A tryptophan sits one residue from the end of the target chain, offering a broad aromatic ring beside the terminal leucine. The target is the N-terminal domain-containing protein of phosphoribosylformylglycinamidine synthase from therian mammals, and the binder is an antibody Fv.

Target sequence: MSPVLHFYVCPSGHEGAASGHTLRKLQGKLPELQGVETELCYNVNWTAEALPSAEETKKLMWLFACPLLLDDVARESWLLPGSHDLLLEVGPRLNFSTPTSTNIVSVCHAAGLGSVDRVETTRRYRLSVWL

Starting heavy and light chains: VH: DVQLQESGPSLVKPSQTLSLTCSVTGDSVSRFAWSWIRKFPGNRLEYMGYVNIRGKSHYNPSLKSRISITRDTSKNQYYLDLNSVTTEDTATYYCANILLGYWGQGTLVTVSA VL: DIVLTQSPATLSVTPGNSVSLSCRASQSINGYLHWYQQKSHESPRLLIKYSYRRASGIPSRFRGRGRGTRFRLSINSVETEDFGMYFCQQNYGSPITFGGGTKLEIK

The predicted pose of the binder on its target:
Amino acid sequence: MSPVLHFYVCPSGHEGAASGHTLRKLQGKLPELQGVETELCYNVNWTAEALPSAEETKKLMWLFACPLLLDDVARESWLLPGSHDLLLEVGPRLNFSTPTSTNIVSVCHAAGLGSVDRVETTRRYRLSVWL
Amino acid sequence: DVQLQESGPSLVKPSQTLSLTCSVTGDSVSRFAWSWIRKFPGNRLEYMGYVNIRGKSHYNPSLKSRISITRDTSKNQYYLDLNSVTTEDTATYYCANILLGYWGQGTLVTVSA
Amino acid sequence: DIVLTQSPATLSVTPGNSVSLSCRASQSINGYLHWYQQKSHESPRLLIKYSYRRASGIPSRFRGRGRGTRFRLSINSVETEDFGMYFCQQNYGSPITFGGGTKLEIK
């Protein structure tokens, strides 16, 4: 069974205003909600039995980062929940290929990452009810 | 946009109760937890406590016998009462929602005979 | 109480240069570390929440890093409006605590 690799992106810059809007929208359903934080995750179907080499990992991280930056891609989630936080993950159905996955896979293959079968993105949310 | 404004006396005598009001505009005081924070001379910040969306308050243990934080949802305000003040309570007092980064302008309260 | 230790206490810099400020927690606070700026006669301004995320309206020259007990705030190409006090704050443990601050001043 081929592993699924996760690359977690902490978007730089403009997320503060979007987080405030999201918080107020979600409070309509969850009045106790006091905060929301978000991250993007690239979910990579990797066809080799061996995990990617250090070089292959660097290429994937570079491809998933904004070209201006950055070490804001990690193999561990940026959203480390506390005891009262809830994590939600939203994205396309992982059993279906999307146009975005096809484009990213083509870029990966052009960069020499032939073991990449599929790349899907999800958006992850940490919902905080604790002050 | 949410705005917070502190109001109350700038001078309080020792042993009296320091009472401050925070007026909230741009959102409902019942929607979030709201905090009081103070800054002493010398730039030391102290978190005093908060009132939650159900009106229940939580206090820094260092203050728990002297502090009361309450709210009035009909006025969209919340309040600080600090009993038995001494000169060591001289500070700039802020109302805030620290998770969202909303802070009032702060009000200096001097405790002096 | 979780103690936050900021270093250096004062940092002198010429505008245009880059700086890095440190905050160390007395125990792990995961990523529950936030950075504030406070200029003279102003209220604290939230810069970075949860170690990495810029608050609304904060320029990209401000960047936070760290997890566990060691945290840093970087300011690339310091501008004249950046001078003032910087505080870290944690909300992992109760009570919420602040660092002692770092003063960023013009060299």

Numbering is sequential along each chain, without an antibody numbering scheme. All structures here are computed, and every change in binding is a model's prediction, never a measurement. The starting design is the current lead until a variant improves on it.

Round 1 makes three replacements: A to P at heavy-chain position 33, L to D at heavy-chain 99, and N to L at light-chain 30. A33 forms a backbone hydrogen bond to target Q34, L99 lies against target Q34 and L131, and N30 only grazes target L80. Should these be adopted, the target is predicted to be held more weakly. No reliable pose emerges. Proline lacks a backbone NH and aspartate is costly to bury, so either could be responsible.

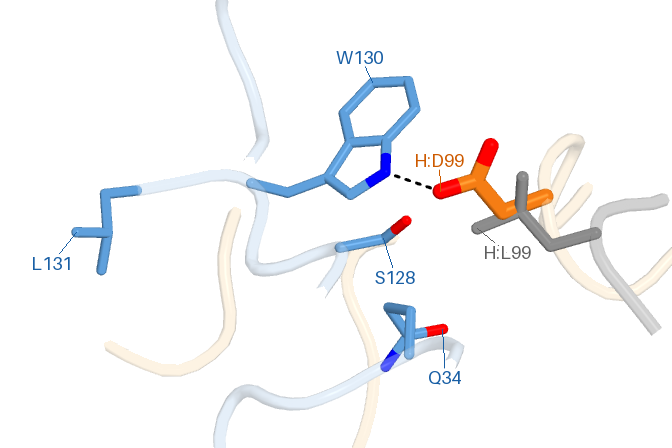
Heavy-chain L to D at 99 near target Q34, W130 and L131, with the old side chain gray, the new one orange and target residues blue. Here and below, any dashes link polar atoms that lie close in one sampled model; a bond that most other predictions lack is treated as absent in the text.

Round 2 changes heavy-chain I to P at 53 and I to F at 98. I53, in CDR-H2, rests on target E32, while I98, in CDR-H3, has no consistent partner. The predicted verdict is destabilizing for binding, and the placement becomes uncertain. Proline may distort its loop, or phenylalanine may be too bulky.

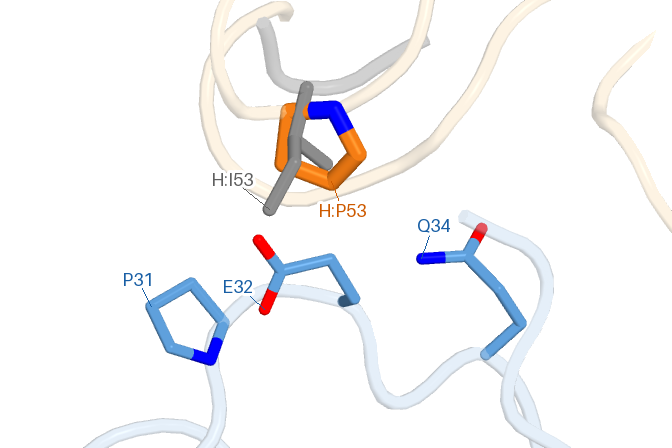
Heavy-chain I to P at 53 near target P31, E32 and Q34.

Round 3 combines heavy-chain R to T at 31 and I to V at 98 with light-chain N to G at 30. Only R31 has substantial contact, through packing and a backbone hydrogen bond with target Q27. Against the current lead, the computed outcome is a loss, with no dependable pose. Threonine may be too short to reach that helix, though the three effects cannot be separated.

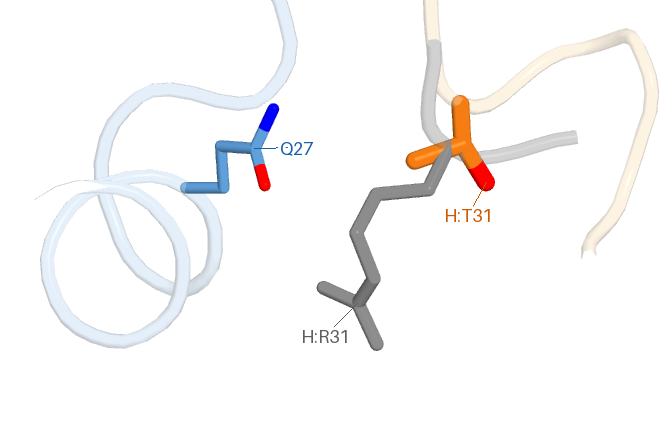
Heavy-chain R to T at 31 beside target Q27.

Round 4 changes heavy-chain D to E at 27, R to H at 31, and R to M at 54. D27 and R54 form salt bridges with target R24 and E32 respectively, and R31 meets target Q27. With these replacements, the target is expected to be held less tightly. The model cannot settle on a pose. Methionine cannot form a salt bridge and glutamate alters the reach of one, which may cost this edge its anchoring.

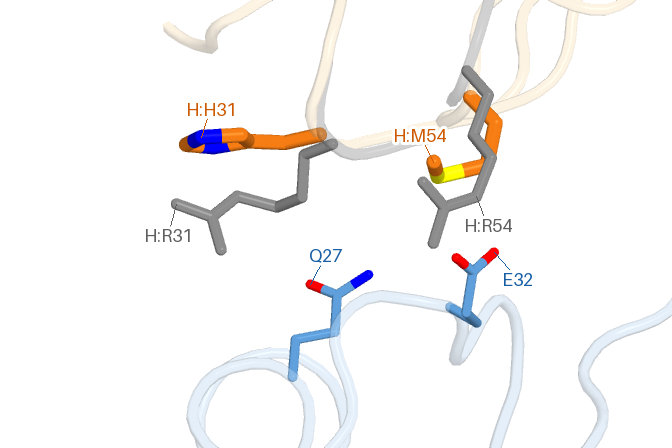
Heavy-chain R to H at 31 and R to M at 54, laid onto the earlier pose near target Q27 and E32.

Round 5 tries heavy-chain D to Y at 27 and F to Y at 32, plus light-chain Y to F at 50. D27 pairs with target R24, F32 touches target L23 and Q27, and Y50 lies across target E37 and R126. The variant is predicted to destabilize binding, and its pose is unresolved. Losing the charge opposite R24 is one plausible cause.

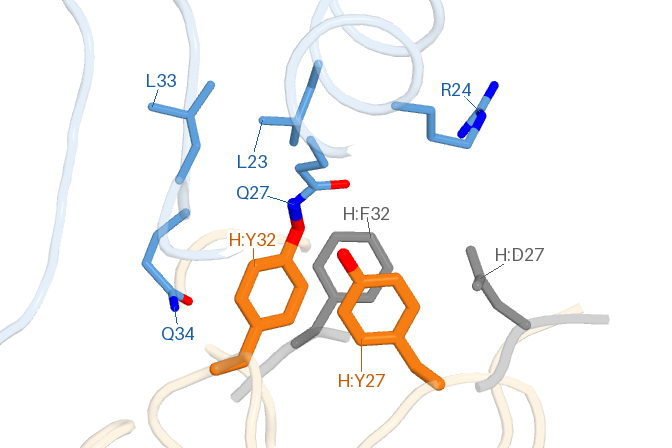
Heavy-chain F to Y at 32 and D to Y at 27 near target L23, R24 and Q27.

Round 6 makes one replacement, N to G at light-chain position 30, where the CDR-L1 asparagine brushes target L80. The predicted outcome is a gain, and this becomes the current lead. Glycine hardly touches L80 either, but the antibody shifts. Heavy-chain Y50 and H58 now hydrogen bond to the backbone of target L131, and Y50 meets target H84, while packing on target L23 and Q27 is lost. A more flexible loop may permit this seating. The same replacement accompanied a loss in round 3, so its companions there were probably at fault.

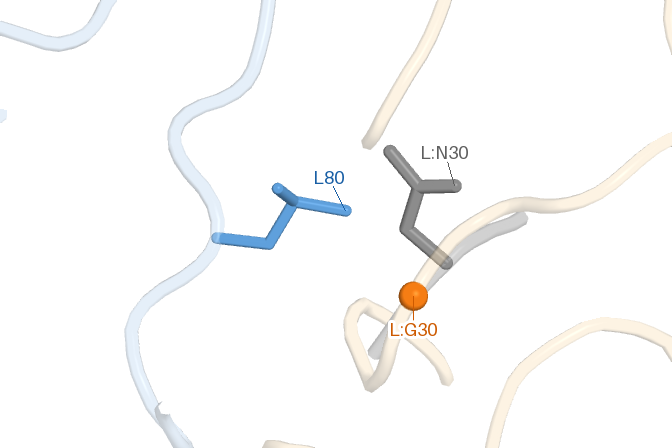
Light-chain N to G at 30 beside target L80.

Round 7 changes G to D at light-chain 31, where glycine makes no lasting contact. Should this be adopted, the target is predicted to be held far more weakly. No trustworthy pose remains to explain why. One possibility is that the loop, with bulky Y32 next door, cannot accommodate the aspartate.

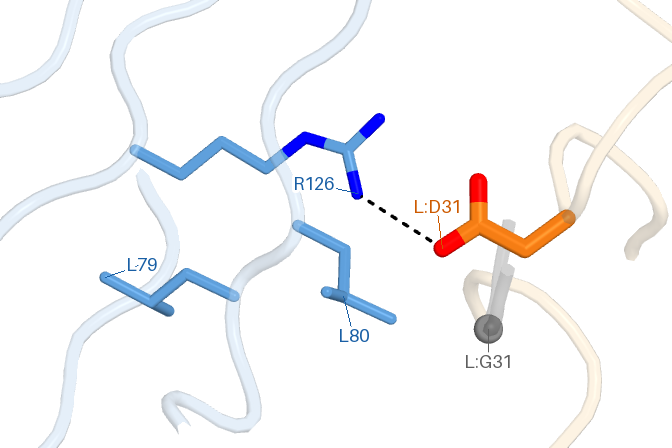
Light-chain G to D at 31 near target L79, L80 and R126.

Round 8 brings heavy-chain I to V at 98 and G to E at 101, with light-chain Y to N at 32. I98 by now touches target W130, and G101 has no regular partner. Y32 lies against target G82, D85 and R126 and hydrogen bonds to D85. The computed verdict is stabilizing for binding, and all three enter the current lead. V98 contacts both target Q34 and W130, N32 hydrogen bonds to the backbone of target L80, and E101 makes no steady contact. Smaller side chains may let the surfaces settle together, though no single replacement can take the credit.

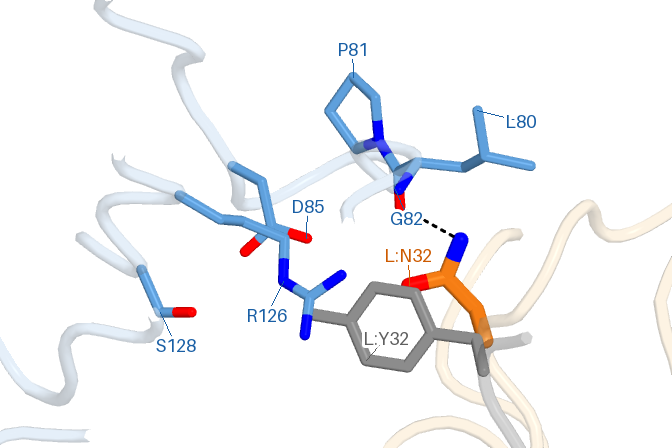
Light-chain Y to N at 32 near target L80, G82, D85 and R126.

Round 9 tests heavy-chain G to V at 26 and I to V at 53, with light-chain Y to L at 52. G26 has no stable contact, I53 touches target P31 and E32, and Y52 covers target C10 and W78. The predicted outcome is a wash, so the current lead stays. V26 finds no partner, V53 keeps only E32, and L52 retains both neighbours, suggesting that this patch accepts a nonaromatic hydrophobe.

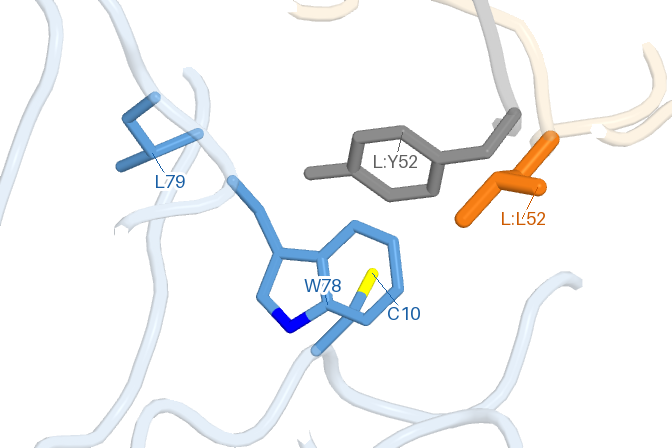
Light-chain Y to L at 52 near target C10 and W78.

Round 10 changes light-chain K to D at 49, A to K at 55, and N to S at 91. Framework K49 forms a salt bridge with target E37, A55 has no steady contact, and N91 skims target G82 and W130. The target is expected to be held about equally tightly, and nothing is carried forward. K55 and S91 make little contact, while D49 puts a negative charge near E37. The contacts do not explain why this apparent repulsion is tolerated.

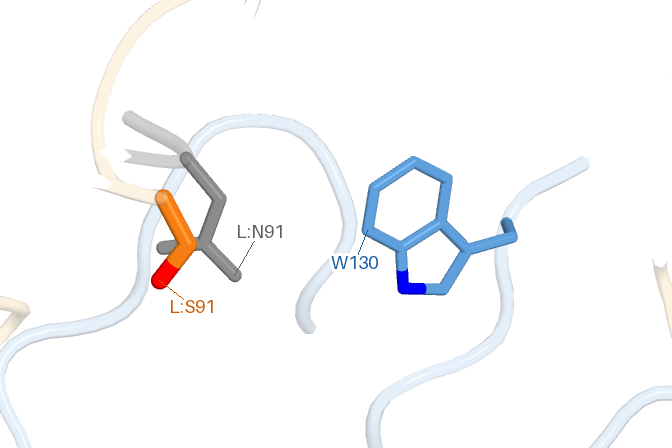
Light-chain N to S at 91 near target W130.

Round 11 changes heavy-chain N to E at 52 and V to Q at 98. N52 leans on target L131, and V98 on target Q34 and W130. The predicted verdict is destabilizing, so the current lead stands. E52 still touches L131, but Q98 loses Q34, and heavy-chain H58 loses its hydrogen bond to L131. Glutamine may fit poorly beside the tryptophan, or glutamate may be repelled by the target's terminal carboxylate.

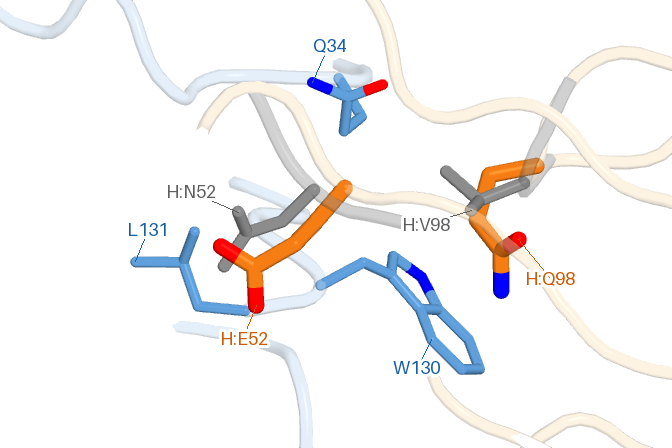
Heavy-chain V to Q at 98 and N to E at 52 near target Q34, W130 and L131.

Round 12 pairs light-chain G to D at 31 with P to L at 95 in CDR-L3. Neither old residue has a consistent target contact. The computed outcome is a gain, and both join the current lead. D31 forms a salt bridge with target R126. L95 finds no partner, but neighbouring S94 gains backbone hydrogen bonds to target S83 and H84, perhaps because removing proline frees the loop. Compare round 7, where the same aspartate fared badly. Replacing Y32 may since have opened the way to R126, although other positions differ too.

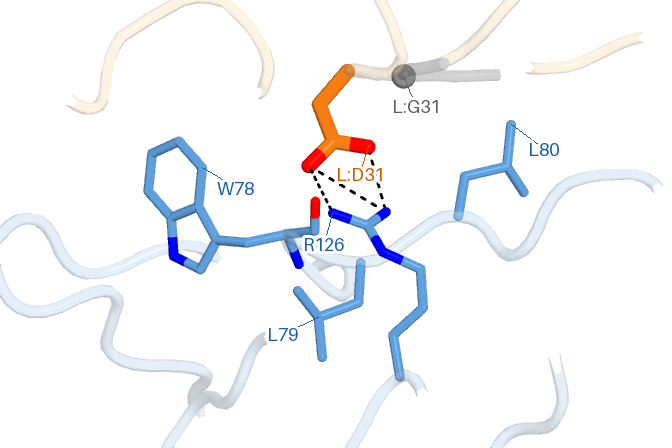
Light-chain G to D at 31 near target W78, L80 and R126.

Round 13 changes Y to W at heavy-chain 50. The tyrosine contacts target H84 and W130 and hydrogen bonds to the L131 backbone. Should this be adopted, the predicted hold on the target is about the same, so tyrosine stays. Tryptophan lies against all three residues, and heavy-chain N52 takes up a hydrogen bond to L131, which may offset the one lost.

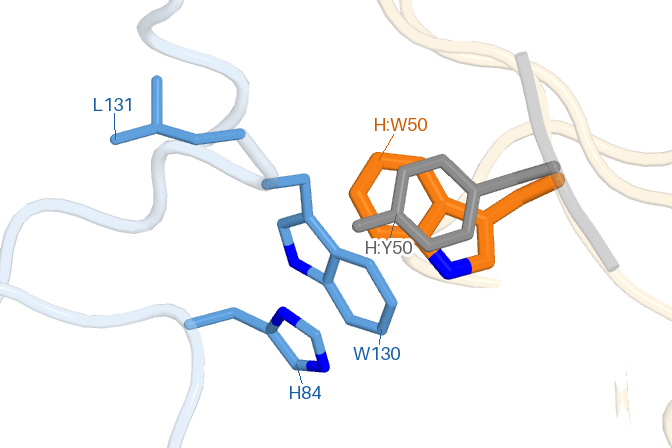
Heavy-chain Y to W at 50 among target H84, W130 and L131.

Round 14 changes light-chain D to N at 31, N to G at 32, and N to S at 91. The old residues supply, respectively, the salt bridge to target R126, a hydrogen bond to the target L80 backbone, and packing on target W130. The modelled verdict is neutral, leaving the current lead in place. G32 and S91 contribute little contact, but N31 hydrogen bonds to R126 and the backbone of target W78. These bonds may stand in for the charge pair.

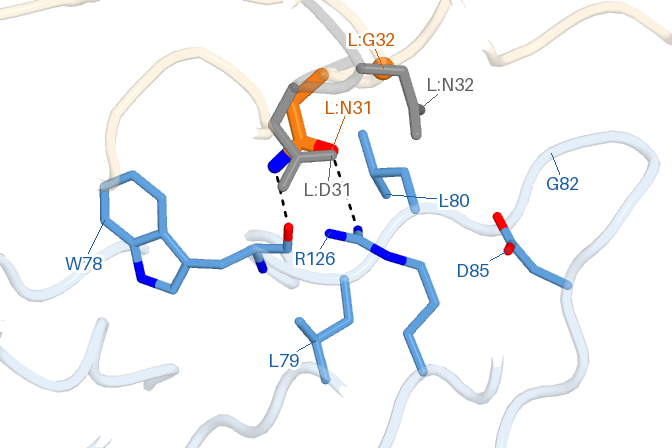
Light-chain D to N at 31 and N to G at 32 near target W78, L80 and R126.

Round 15 combines heavy-chain N to Y at 52 and L to I at 99 with light-chain N to R at 32. N52 touches target L131, L99 sits on target Q34 and W130, and N32 bonds to the target L80 backbone. Relative to the current lead, the predicted outcome is a large loss, with no credible pose. Arginine could crowd and repel target R126, but the heavy-chain replacements could equally disrupt packing around the target's terminus.

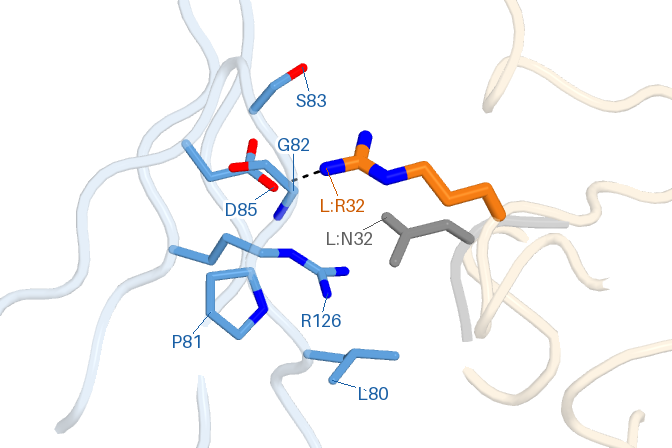
Light-chain N to R at 32 near target L80, D85 and R126.

Round 16 tries heavy-chain F to L at 32 and light-chain S to I at 94. F32 now rests on target Q34, and S94 makes backbone hydrogen bonds to target S83 and H84. The target is predicted to be held about as tightly, and neither is kept. I94 preserves those bonds and adds packing, while L32 scarcely reaches the target, so the effects may cancel.

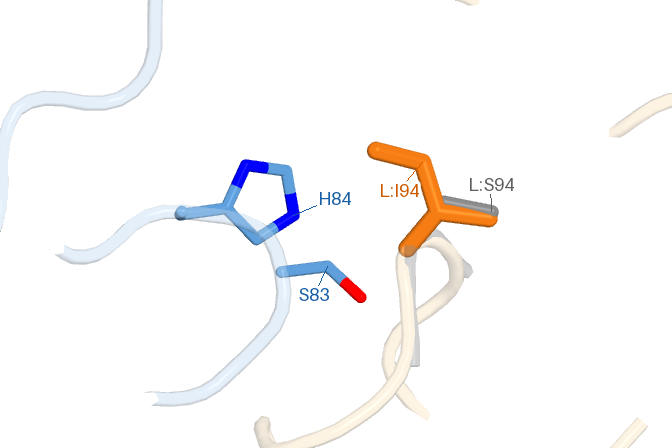
Light-chain S to I at 94 beside target S83 and H84.

Round 17 changes light-chain N to G at 32, R to Y at 54, and S to I at 94. N32 bonds to the target L80 backbone, R54 grazes target E15, and S94 bonds to target S83 and H84. The predicted verdict is stabilizing, making this the current lead. Y54 settles against target H14, I94 keeps the H84 bond, and G32 loses contact while light-chain D31 moves against L80. Since G32 and I94 each appeared in neutral variants, the new ring contact is a tempting explanation, but it is never tested alone.

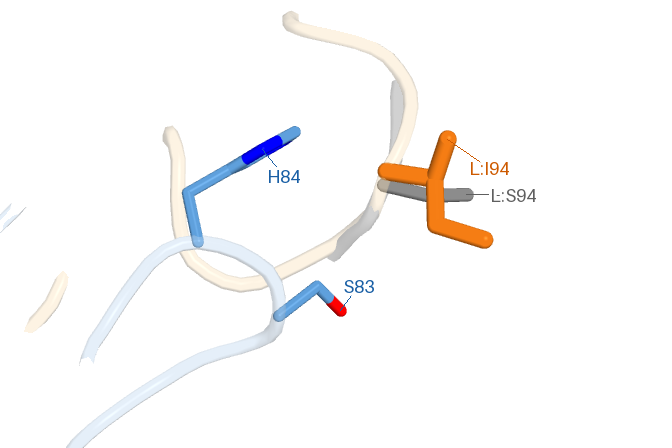
Light-chain S to I at 94 near target S83 and H84.

The round 17 design is the best overall, with a confidently modelled interface and predicted binding far better than at the start. It carries heavy-chain V98 and E101, and light-chain G30, D31, G32, Y54, I94 and L95.

Final sequences: VH: DVQLQESGPSLVKPSQTLSLTCSVTGDSVSRFAWSWIRKFPGNRLEYMGYVNIRGKSHYNPSLKSRISITRDTSKNQYYLDLNSVTTEDTATYYCANVLLEYWGQGTLVTVSA VL: DIVLTQSPATLSVTPGNSVSLSCRASQSIGDGLHWYQQKSHESPRLLIKYSYRYASGIPSRFRGRGRGTRFRLSINSVETEDFGMYFCQQNYGILITFGGGTKLEIK

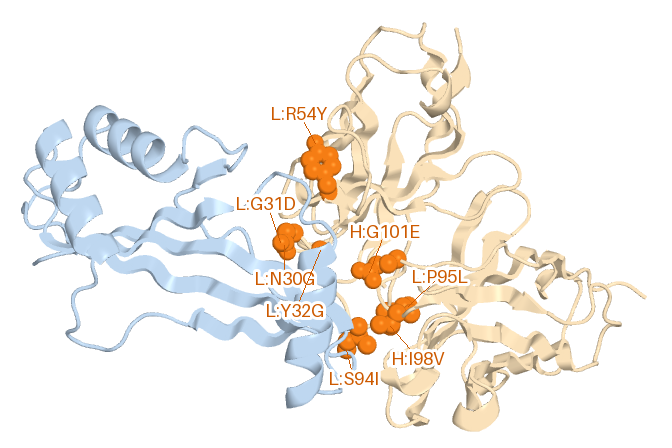
The final complex, with the target pale blue, the binder pale orange and side chains that differ from the start as orange spheres.

The predictions favor hydrophobic cover for target W130 and nearby Q34, supplied by heavy-chain V98 and L99. Target L131 takes hydrogen bonds from heavy-chain Y50 and H58, and tryptophan also serves at 50. Facing target R126, they favor aspartate at light-chain 31, with asparagine a possible substitute, in a loop with small residues at 30 and 32. Light-chain 52 suits tyrosine or leucine against target C10 and W78, tyrosine at 54 meets target H14, and CDR-L3 engages target S83 and H84 through its backbone.

Around the edge, heavy-chain D27 and R54 pair with target R24 and E32, and light-chain K49, R53 and R67 with target E37 and E76, although K49 appears dispensable. With the caution that most losses involve several replacements, the predictions argue against disturbing those heavy-chain salt bridges, proline at heavy-chain 33 or 53, polar side chains at heavy-chain 98 or 99, and arginine at light-chain 32. They also disfavor adding aspartate at light-chain 31 while tyrosine remains beside it.